# Nanobody loops against a RelE/ParE family toxin

The starting design was a nanobody (VHH) of 119 residues, and it could not be placed on its target with any confidence. The target was a RelE/ParE family toxin from a type II toxin-antitoxin system of Actinomycetes. All structures and binding effects described here were computed, not measured.

Target sequence: MSWAVRYAPRAAKALRKLDKPVARRVTDAMHRLAEREDPASACKALSGPLVGMWRLRVGDYRVIMDIRRSELIIIALDVGHRSTAYDD

Starting design: ELQLVESGGGLVQAGGSLTVSCAASGFTFSDYVMGWSRQAPGKERELVAAIYQVGRTNYADTVKGRFTISRDNAKNTLYLQMNSLKPEDTAMYYCAKYDTFSDGGKGYWGQGTQVTVSG

Folding the sequences together gives this model.
């Protein structure tokens, strides 16, 4: 069973700013994730106000996503480099 | 100059309803997870509700079924509809903008609006 992949506007904008080979690595990783029976098992569950969201590691990049089991859809919400997380 | 300005707080009887609002400026509102937290005297600040860029919502167990978070991206405004209010809901209510990449969801907070539930 395969899942559909969608990119929310912020994630799509982030992908357009990446070098094309890097963006391709991210989108390829998302397609491979969508081929799993349970995509969430390959992701980290987020906590606090972000509980219910998931994070996938792709090299030095992170993809934040909403995984909707009832619709069999993965929605990428944001893409970012791990070095841009400079908080506490 | 990022600003979050809460309004709509007040005194309300137990069992009553109240809507609080947050006007946001200085950033692209639709790009961020937004939420409400609250702090009662002598207690730690706790998450009440969060709403994601694509409309997904998350609520604390203590308010589930009674509170509804919503956003109007055209007006840069966040809302919290509070129904069936209890004295335990008395707190300063804060609007928050969250960073999705920080562990634990670090946020920027407004000044708050006081909600007091009597009875």
């Amino acid at each position: 069973m395969s899942w559909a992949v969608r990119y929310a506007p912020r994630a799509a904008k982030a992908l357009r700013k990446l070098d094309k080979p890097v963006a391709r690595r991210v989108t390829d990783a998302m397609h491979r994730l969508a081929e799993r029976e349970d995509p969430a098992s390959a992701c980290k569950a987020l906590s606090g106000p972000l509980v219910g969201m998931w994070r996938l590691r792709v090299g030095d990049y992170r993809v934040i996503m909403d995984i909707r089991r009832s619709e069999l859809i993965i929605i990428a919400l944001d893409v970012g480099h791990r070095s841009t997380a400079y908080d506490d | 100059e990022l600003q979050l300005v809460e309004s709509g707080g007040g005194l309300v009887q137990a069992g009553g309803s109240l809507t609080v609002s947050c006007a946001a400026s200085g950033f692209t509102f639709s790009d961020y997870v937004m939420g409400w937290s609250r702090q009662a005297p002598g207690k730690e600040r706790e998450l009440v509700a969060a709403i994601y860029q694509v409309g997904r919502t998350n609520y604390a167990d203590t308010v589930k079924g009674r509170f509804t978070i919503s956003r109007d991206n055209a007006k840069n405004t966040l809302y919290l509809q509070m129904n069936s209010l209890k004295p335990e809901d008395t707190a300063m209510y804060y609007c928050a903008k969250y960073d999705t990449f920080s562990d634990g969801g670090k946020g920027y907070w407004g000044q708050g609006t006081q909600v007091t539930v009597s009875g």

Residues were numbered sequentially along each chain, without an antibody numbering scheme. Each step made swaps in the best design so far, called the parent, and was compared with it.

## The binder's CDR2 and CDR3 loops

Step 1: A50->D + F101->I vs. the parent, predicted worse. A small CDR2 side chain became an acid, and a CDR3 aromatic ring became a branched aliphatic group. Neither design had a dependable placement on the target, so contacts could not explain the loss. The parent stayed.

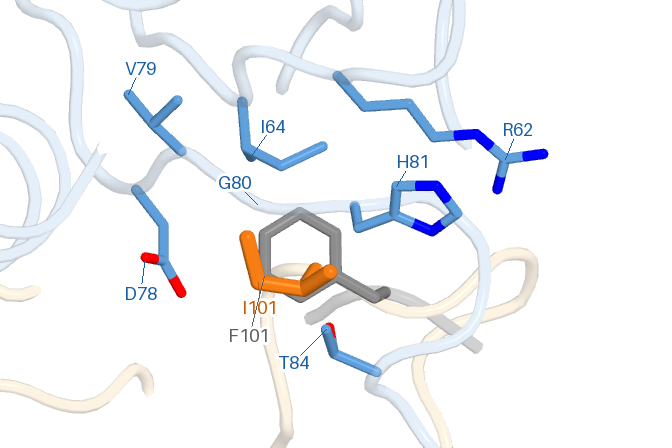
F101->I, with the old side chain in gray, the new one in orange and target residues including R62, I64 and D78 in blue. Each close-up shows one of several predicted models, with close polar atoms joined by dashes; the text goes by what most predictions agree on, which may be fewer bonds.

Step 2: Y98->I + D103->I may have rendered the binder less potent than the parent, according to the prediction. CDR3 gave up a ring and a negative charge for two hydrophobic side chains. Its position on the target remained uncertain, and both swaps were dropped.

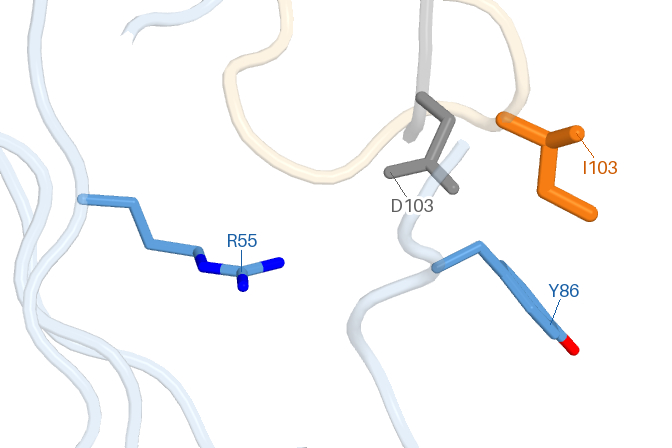
D103->I, shown with target R55 and Y86.

Step 3: Y98->F + F101->Y vs. the parent in predicted binding, advantage to the parent. The pair in effect moved a hydroxyl from one CDR3 ring to another. With no reliable complex, the cost of this conservative change could not be traced, and it was not kept.

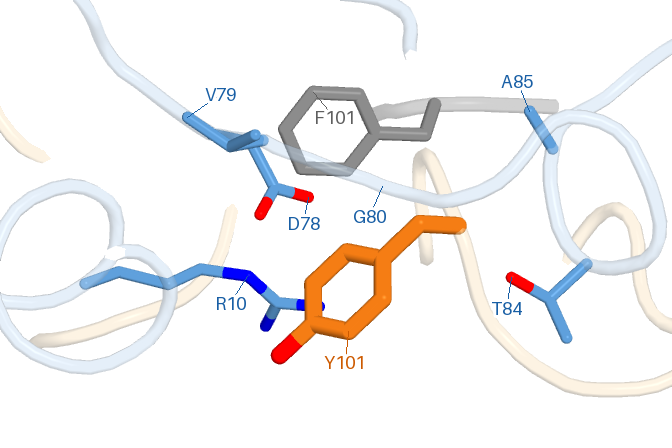
F101->Y with target residues including R10, D78 and V79, the old binder laid onto the new pose.

Step 4: A50->K + Q53->V vs. the parent, computed to be worse. CDR2 gained a long, positive side chain and traded an amide for a small hydrophobic branch. The binding mode was still unresolved, leaving no structural explanation, and the parent was retained.

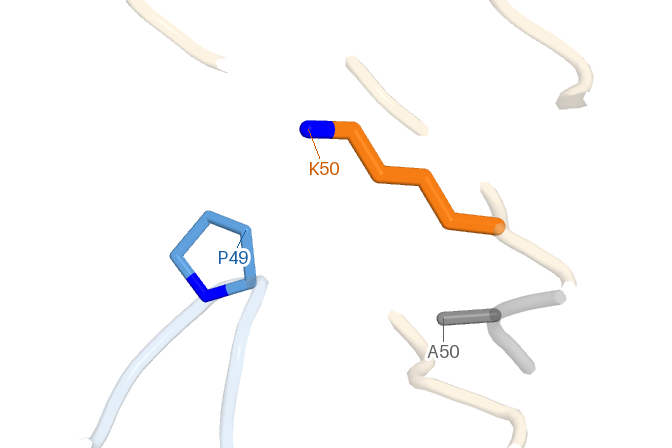
A50->K, shown with target P49.

Step 5: G104->D + K106->A may have left the binder about as potent as the parent in modelled binding. The swaps made CDR3 more negative, but neither new residue held a steady contact with the target, which was consistent with the small effect. They were not carried forward.

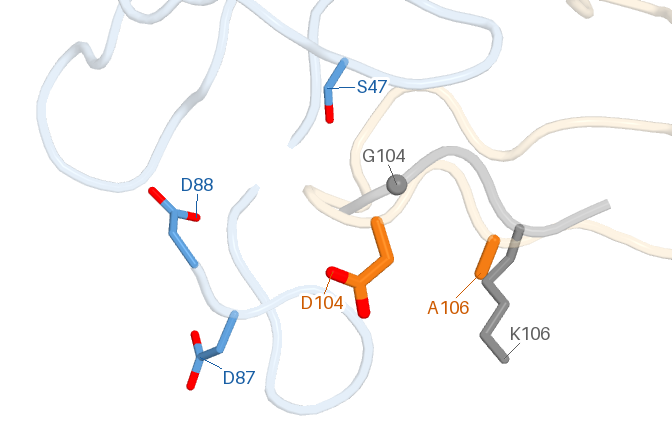
G104->D + K106->A, shown with target S47, D87 and D88.

Step 6: V54->D + R56->H vs. the parent in expected binding, advantage to the parent. CDR2 lost a hydrophobic branch and a positive charge while gaining an acid. Neither complex was defined well enough to show which change mattered, and the starting design remained the parent.

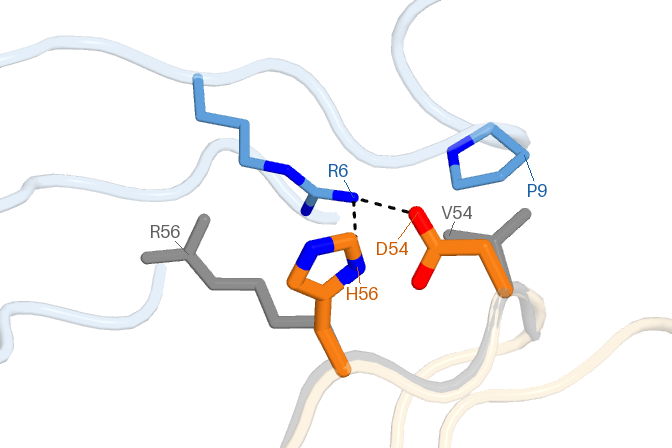
V54->D + R56->H with target R6 and P9, the old binder laid onto the new pose.

Step 7: Y52->T + G105->A vs. the parent, predicted far better. The binder now took up a defined position, with its T52 in CDR2 resting against target M53. Binder A105 in CDR3 made no lasting contact. Threonine may have fitted where the bulky tyrosine could not, and alanine may have restrained a loop that glycine left flexible, but the two effects were not separated. Both swaps were kept, and this variant became the parent.

In this complex the binder lay across the target loop from G48 to M53 and the nearby strands. Its CDR2 reached target D66, while its CDR3 met target L50, I64 and the stretch from D78 to G80.

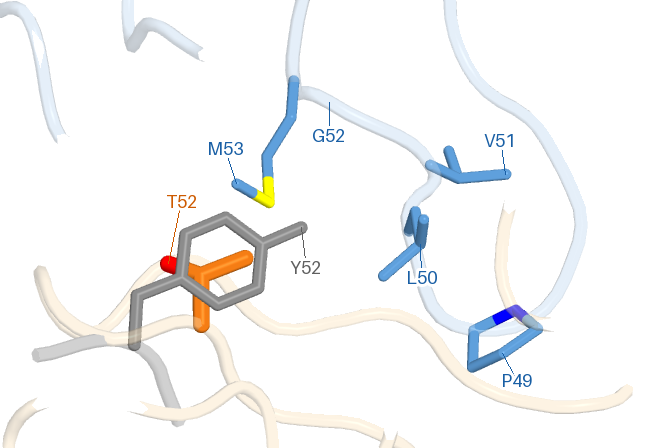
Y52->T, shown with target P49, L50, V51, G52 and M53.

## CDR3 and the target's strands

Step 8: T100->I + G104->Y may have made the binder less potent than the parent, as modelled. Binder I100 lay against target L50 and I64, just as threonine had. Binder G104 had only grazed target P49 and L50, and the tyrosine found no stable partner. Elsewhere, binder V33 lost its packing with target M53, and binder F101 lost its packing with target R62. A large ring in place of glycine may have disturbed the loop, although neither swap was tested alone. Both were dropped.

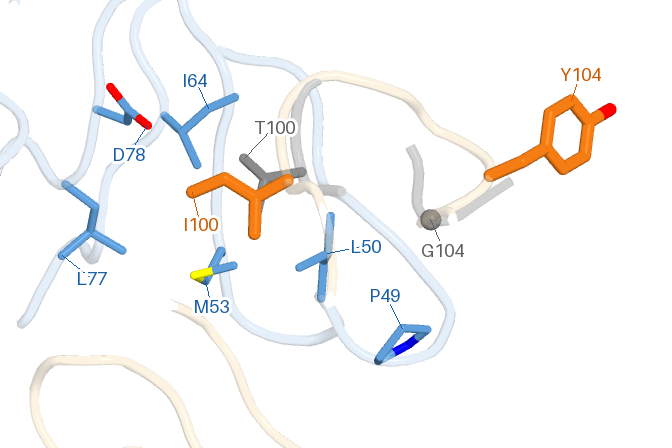
T100->I + G104->Y, shown with target residues including P49, L50 and I64.

Step 9: F101->L + D103->E vs. the parent in computed binding, a tie. Binder F101 had spread over target R62, I64, D78, V79, G80 and A85. Leucine kept much of that patch and made a backbone hydrogen bond with target R62, but no longer reached A85. Binder D103 had formed salt bridges with target K44 and R55, which glutamate did not keep despite its equal charge.

Other contacts rearranged. Binder Y32 met target R10, binder T100 hydrogen-bonded to target D78, and binder A105 met target P49. The salt bridge from binder D31 to target R10 disappeared, as did the packing of binder N58 against target V51. Gains and losses apparently balanced, and the parent stayed.

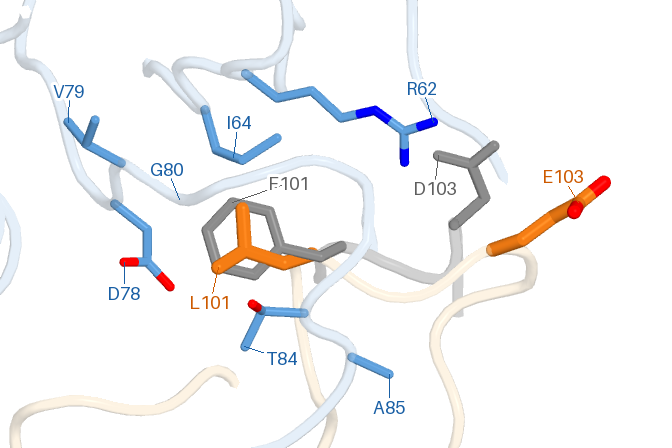
F101->L + D103->E, shown with target residues including R62, I64, D78 and A85.

Step 10: Q53->D + F101->L vs. the parent, modelled as worse. Binder Q53 had brushed target M53 and L77, whereas aspartate brushed only L77. Binder L101 again made the backbone hydrogen bond with target R62, but its packing shrank to target D78 and G80. Binder T100 gained a hydrogen bond to target D78, and binder D103 reached target L46 and R62, while binder D31 and N58 lost the same contacts as in step 9.

Leucine had also been present in a tie, so it could not simply be blamed. An acid beside hydrophobic target L77 and the thinner coverage of the strands were both plausible costs. Neither swap was kept.

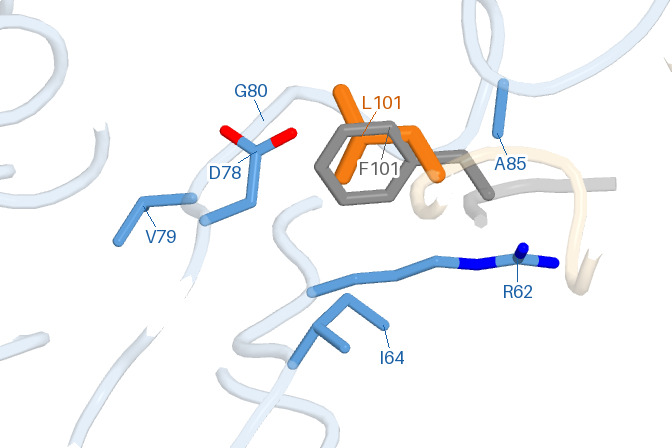
F101->L, shown with target R62, I64, D78, V79, G80 and A85.

## Around the target's P49 to M53 loop

Step 11: Y98->M + G107->M may have rendered the binder far less potent than the parent, by the prediction. Binder Y98 had rested against target P49, while binder G107 had no regular partner. The variant could no longer be placed reliably. Aromatic faces pack well against proline rings, so a flexible methionine may have been a poor substitute, though replacing the glycine could also have altered CDR3. The parent stayed.

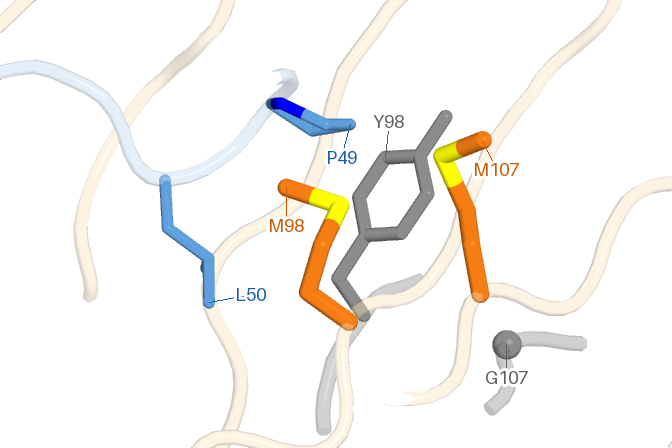
Y98->M + G107->M, shown with target P49 and L50.

Step 12: T52->D + G107->E vs. the parent in predicted binding, a large advantage to the parent. Binder D52 still touched target M53, and position 107 still had no steady contact. Binder V54 lost its packing against target D66, but that alone hardly explained so large a drop. One possibility was that a negative charge at binder position 52 was unwelcome between hydrophobic M53 and acidic D66 of the target. Both swaps were discarded.

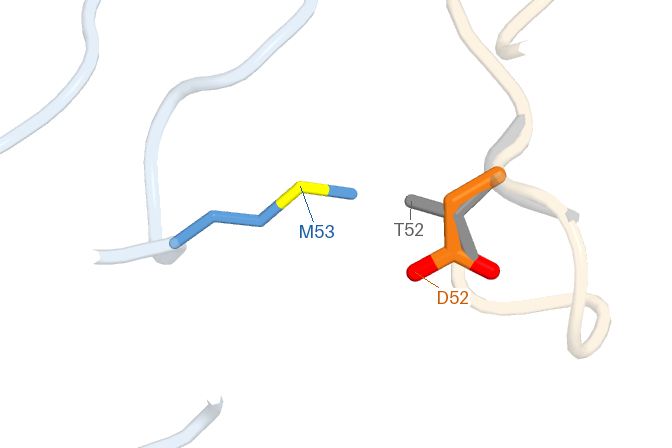
T52->D with target M53, the old binder laid onto the new pose.

Step 13: D31->G + Y98->R vs. the parent, computed to be far worse. In the parent, binder D31 in CDR1 had packed against target R10 and formed a salt bridge with it, and binder Y98 had covered target P49. The variant had no trustworthy binding mode and was dropped. The same salt bridge had vanished in step 9 without a net penalty, which, together with step 11, pointed toward the lost ring without isolating it.

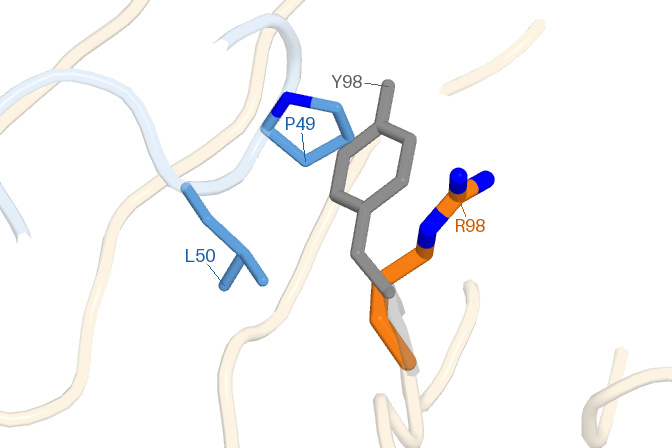
Y98->R, shown with target P49 and L50.

Step 14: V33->L + K106->A may have left the binder less potent than the parent in computed binding. Binder V33 had sat against target L50 and M53, and the longer leucine met P49 and L50 instead. Alanine removed the hydrogen bond from binder K106 to the backbone of target D87.

Binder V54 moved its packing from target D66 to L77, and the salt bridges to target R10 and K44 were lost. New contacts from binder Y32 to target R10 and from binder T100 to target D78 evidently did not compensate. Because K106->A had been part of a tie in step 5, leucine seemed the likelier cause, though the parent had been different then. The swaps were not kept.

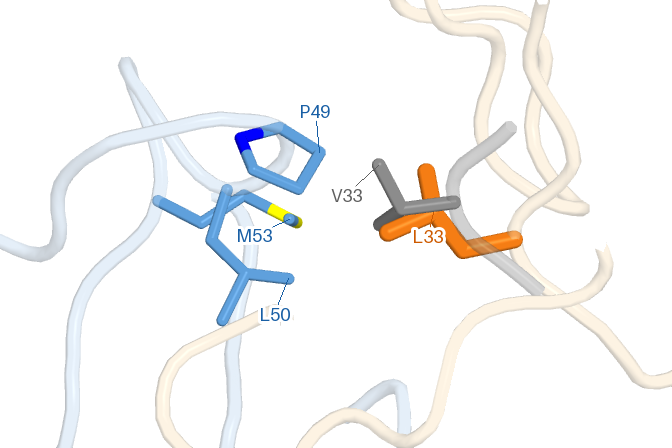
V33->L, shown with target P49, L50 and M53.

## Around target D66 and R10

Step 15: R56->N + D103->W vs. the parent in modelled binding, a large advantage to the parent. Binder R56 had lain against target G52 and formed a salt bridge with target D66. Asparagine still touched and hydrogen-bonded to that acid, but offered no opposite charge. Binder W103 gave up the salt bridges to target K44 and R55 and found nothing steady in return.

The binder shifted, losing the contacts from its D31 to target R10 and its A50 to target P49, while its V54 and T100 gained contacts with target I75 and D78, respectively. Removing charge pairs from both loops at once may have loosened the original seating. The parent stayed.

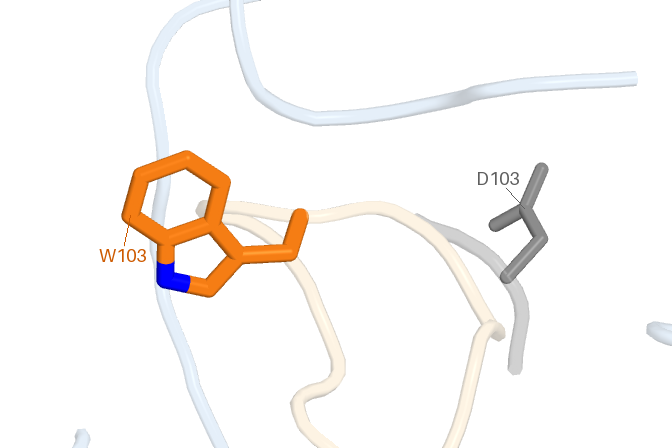
D103->W with the old binder laid onto the new pose and no target residue near enough to be drawn.

Step 16: Y32->R + N58->S vs. the parent, predicted about equivalent. Binder Y32 had only skimmed target R10. Arginine packed against it, but brought two positive charges close together. Binder N58 had rested on target V51, whereas the shorter serine just grazed target G48. Exposure to water may have softened the repulsion, but the contacts did not clearly account for the tie. The parent was retained.

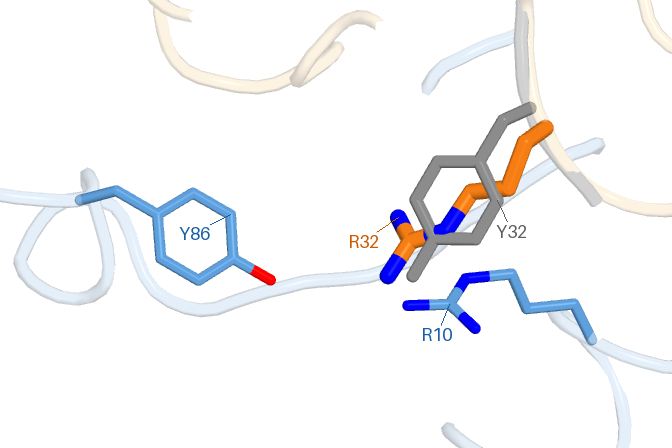
Y32->R, shown with target R10 and Y86.

Step 17: T52->N + T100->I may have made the binder more potent than the parent, as predicted. Binder N52 kept the packing against target M53 and added a hydrogen bond to target D66. An amide can donate such a bond to a carboxylate, which the similarly shaped but charged aspartate of step 12 ordinarily cannot. Binder I100 kept its contacts with hydrophobic target L50 and I64 and extended to D78.

Binder Q53 and V54 also settled against target L77, and binder Y32 against target R10, while the salt bridges from binder D31 to target R10 and from binder D103 to target K44 were lost. Closer packing and the new hydrogen bond seemed to outweigh those losses. Isoleucine had appeared in the losing pair of step 8, so its own contribution remained uncertain. Both swaps were carried forward in the new parent.

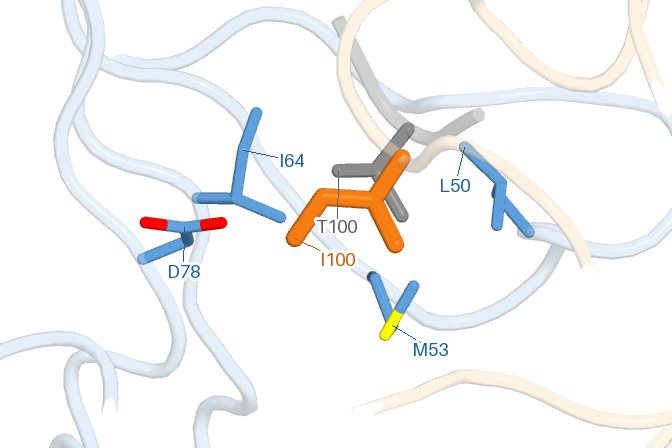
T100->I, shown with target L50, M53, I64 and D78.

Step 18: R56->L + K106->D vs. the parent in expected binding, a large advantage to the parent. Binder R56 had packed against target G52 and D66, hydrogen-bonding to the backbone of the first and forming a salt bridge with the second. Leucine kept only the packing against target G52. Binder K106 had no steady partner in this parent, and aspartate put a negative charge near target D88.

Binder N52 also lost its hydrogen bond to target D66, and binder Y32 came away from target R10. The loss of polar contacts around target D66 echoed step 15, although the new repulsion may have contributed. Both swaps were dropped.

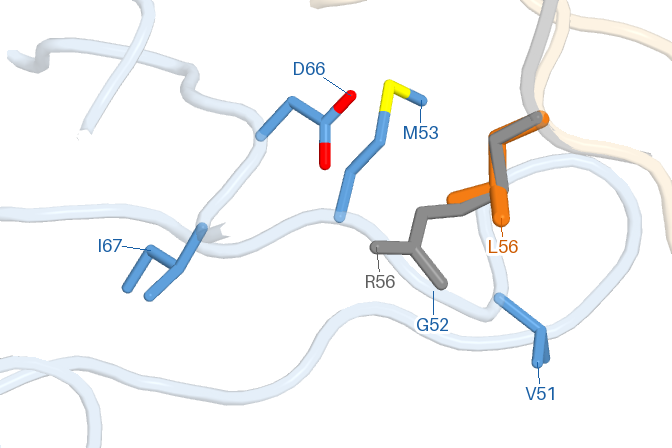
R56->L, shown with target V51, G52, M53, D66 and I67.

## The outer edge of CDR3

Step 19: G104->D + K106->A vs. the parent, modelled as about equivalent. Binder G104 had lightly touched target P49 and L50, and neither new side chain engaged the target. At target R10, a salt bridge from binder D31 replaced the hydrogen bond and packing from binder Y32. As in step 5, the pair appeared to be tolerated without offering a benefit, and the parent stayed.

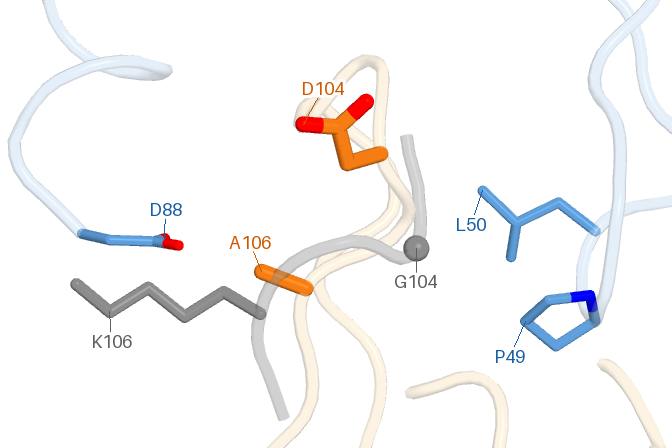
G104->D + K106->A, shown with target P49, L50 and D88.

## The whole interface

The best design overall came from step 17 and differed from the start by Y52->N + T100->I + G105->A. It was predicted to bind far better than the starting design, with moderate confidence in the modelled interface.

Final design: ELQLVESGGGLVQAGGSLTVSCAASGFTFSDYVMGWSRQAPGKERELVAAINQVGRTNYADTVKGRFTISRDNAKNTLYLQMNSLKPEDTAMYYCAKYDIFSDGAKGYWGQGTQVTVSG

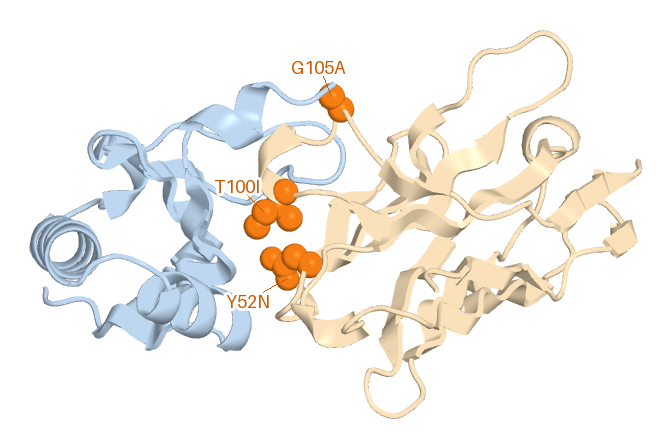
The final complex, with the target in pale blue, the binder in pale orange and the side chains that differ from the start as orange spheres.

The predictions favored a binder that surrounded the target's G48 to M53 loop, largely with nonpolar surfaces. Binder Y98, A50 and framework L47 gathered around target P49. Binder N58 hydrogen-bonded to that proline's backbone and touched target V51, while the compact binder V33 met target L50 and M53. On the strands, the favored side chains were hydrophobic: binder I100 bridged target L50, I64 and D78, binder F101 covered R62, I64 and D78 to G80, and binder V54 reached I75 and L77.

Around acidic target D66, the predictions favored hydrogen-bond donors, with a small, neutral asparagine at binder position 52 and a positive arginine at 56. Contacts with target R10 seemed more negotiable, passing between binder D31 and Y32. Binder A105 belonged to the favored design, but its role was never isolated.

Because every step paired two swaps, the cautions were also inferences. The predictions argued against a bulky ring or an acid at binder position 52, against giving up binder R56 or Y98, and against large aromatics at binder positions 103 and 104, where they found no steady surface to pack against.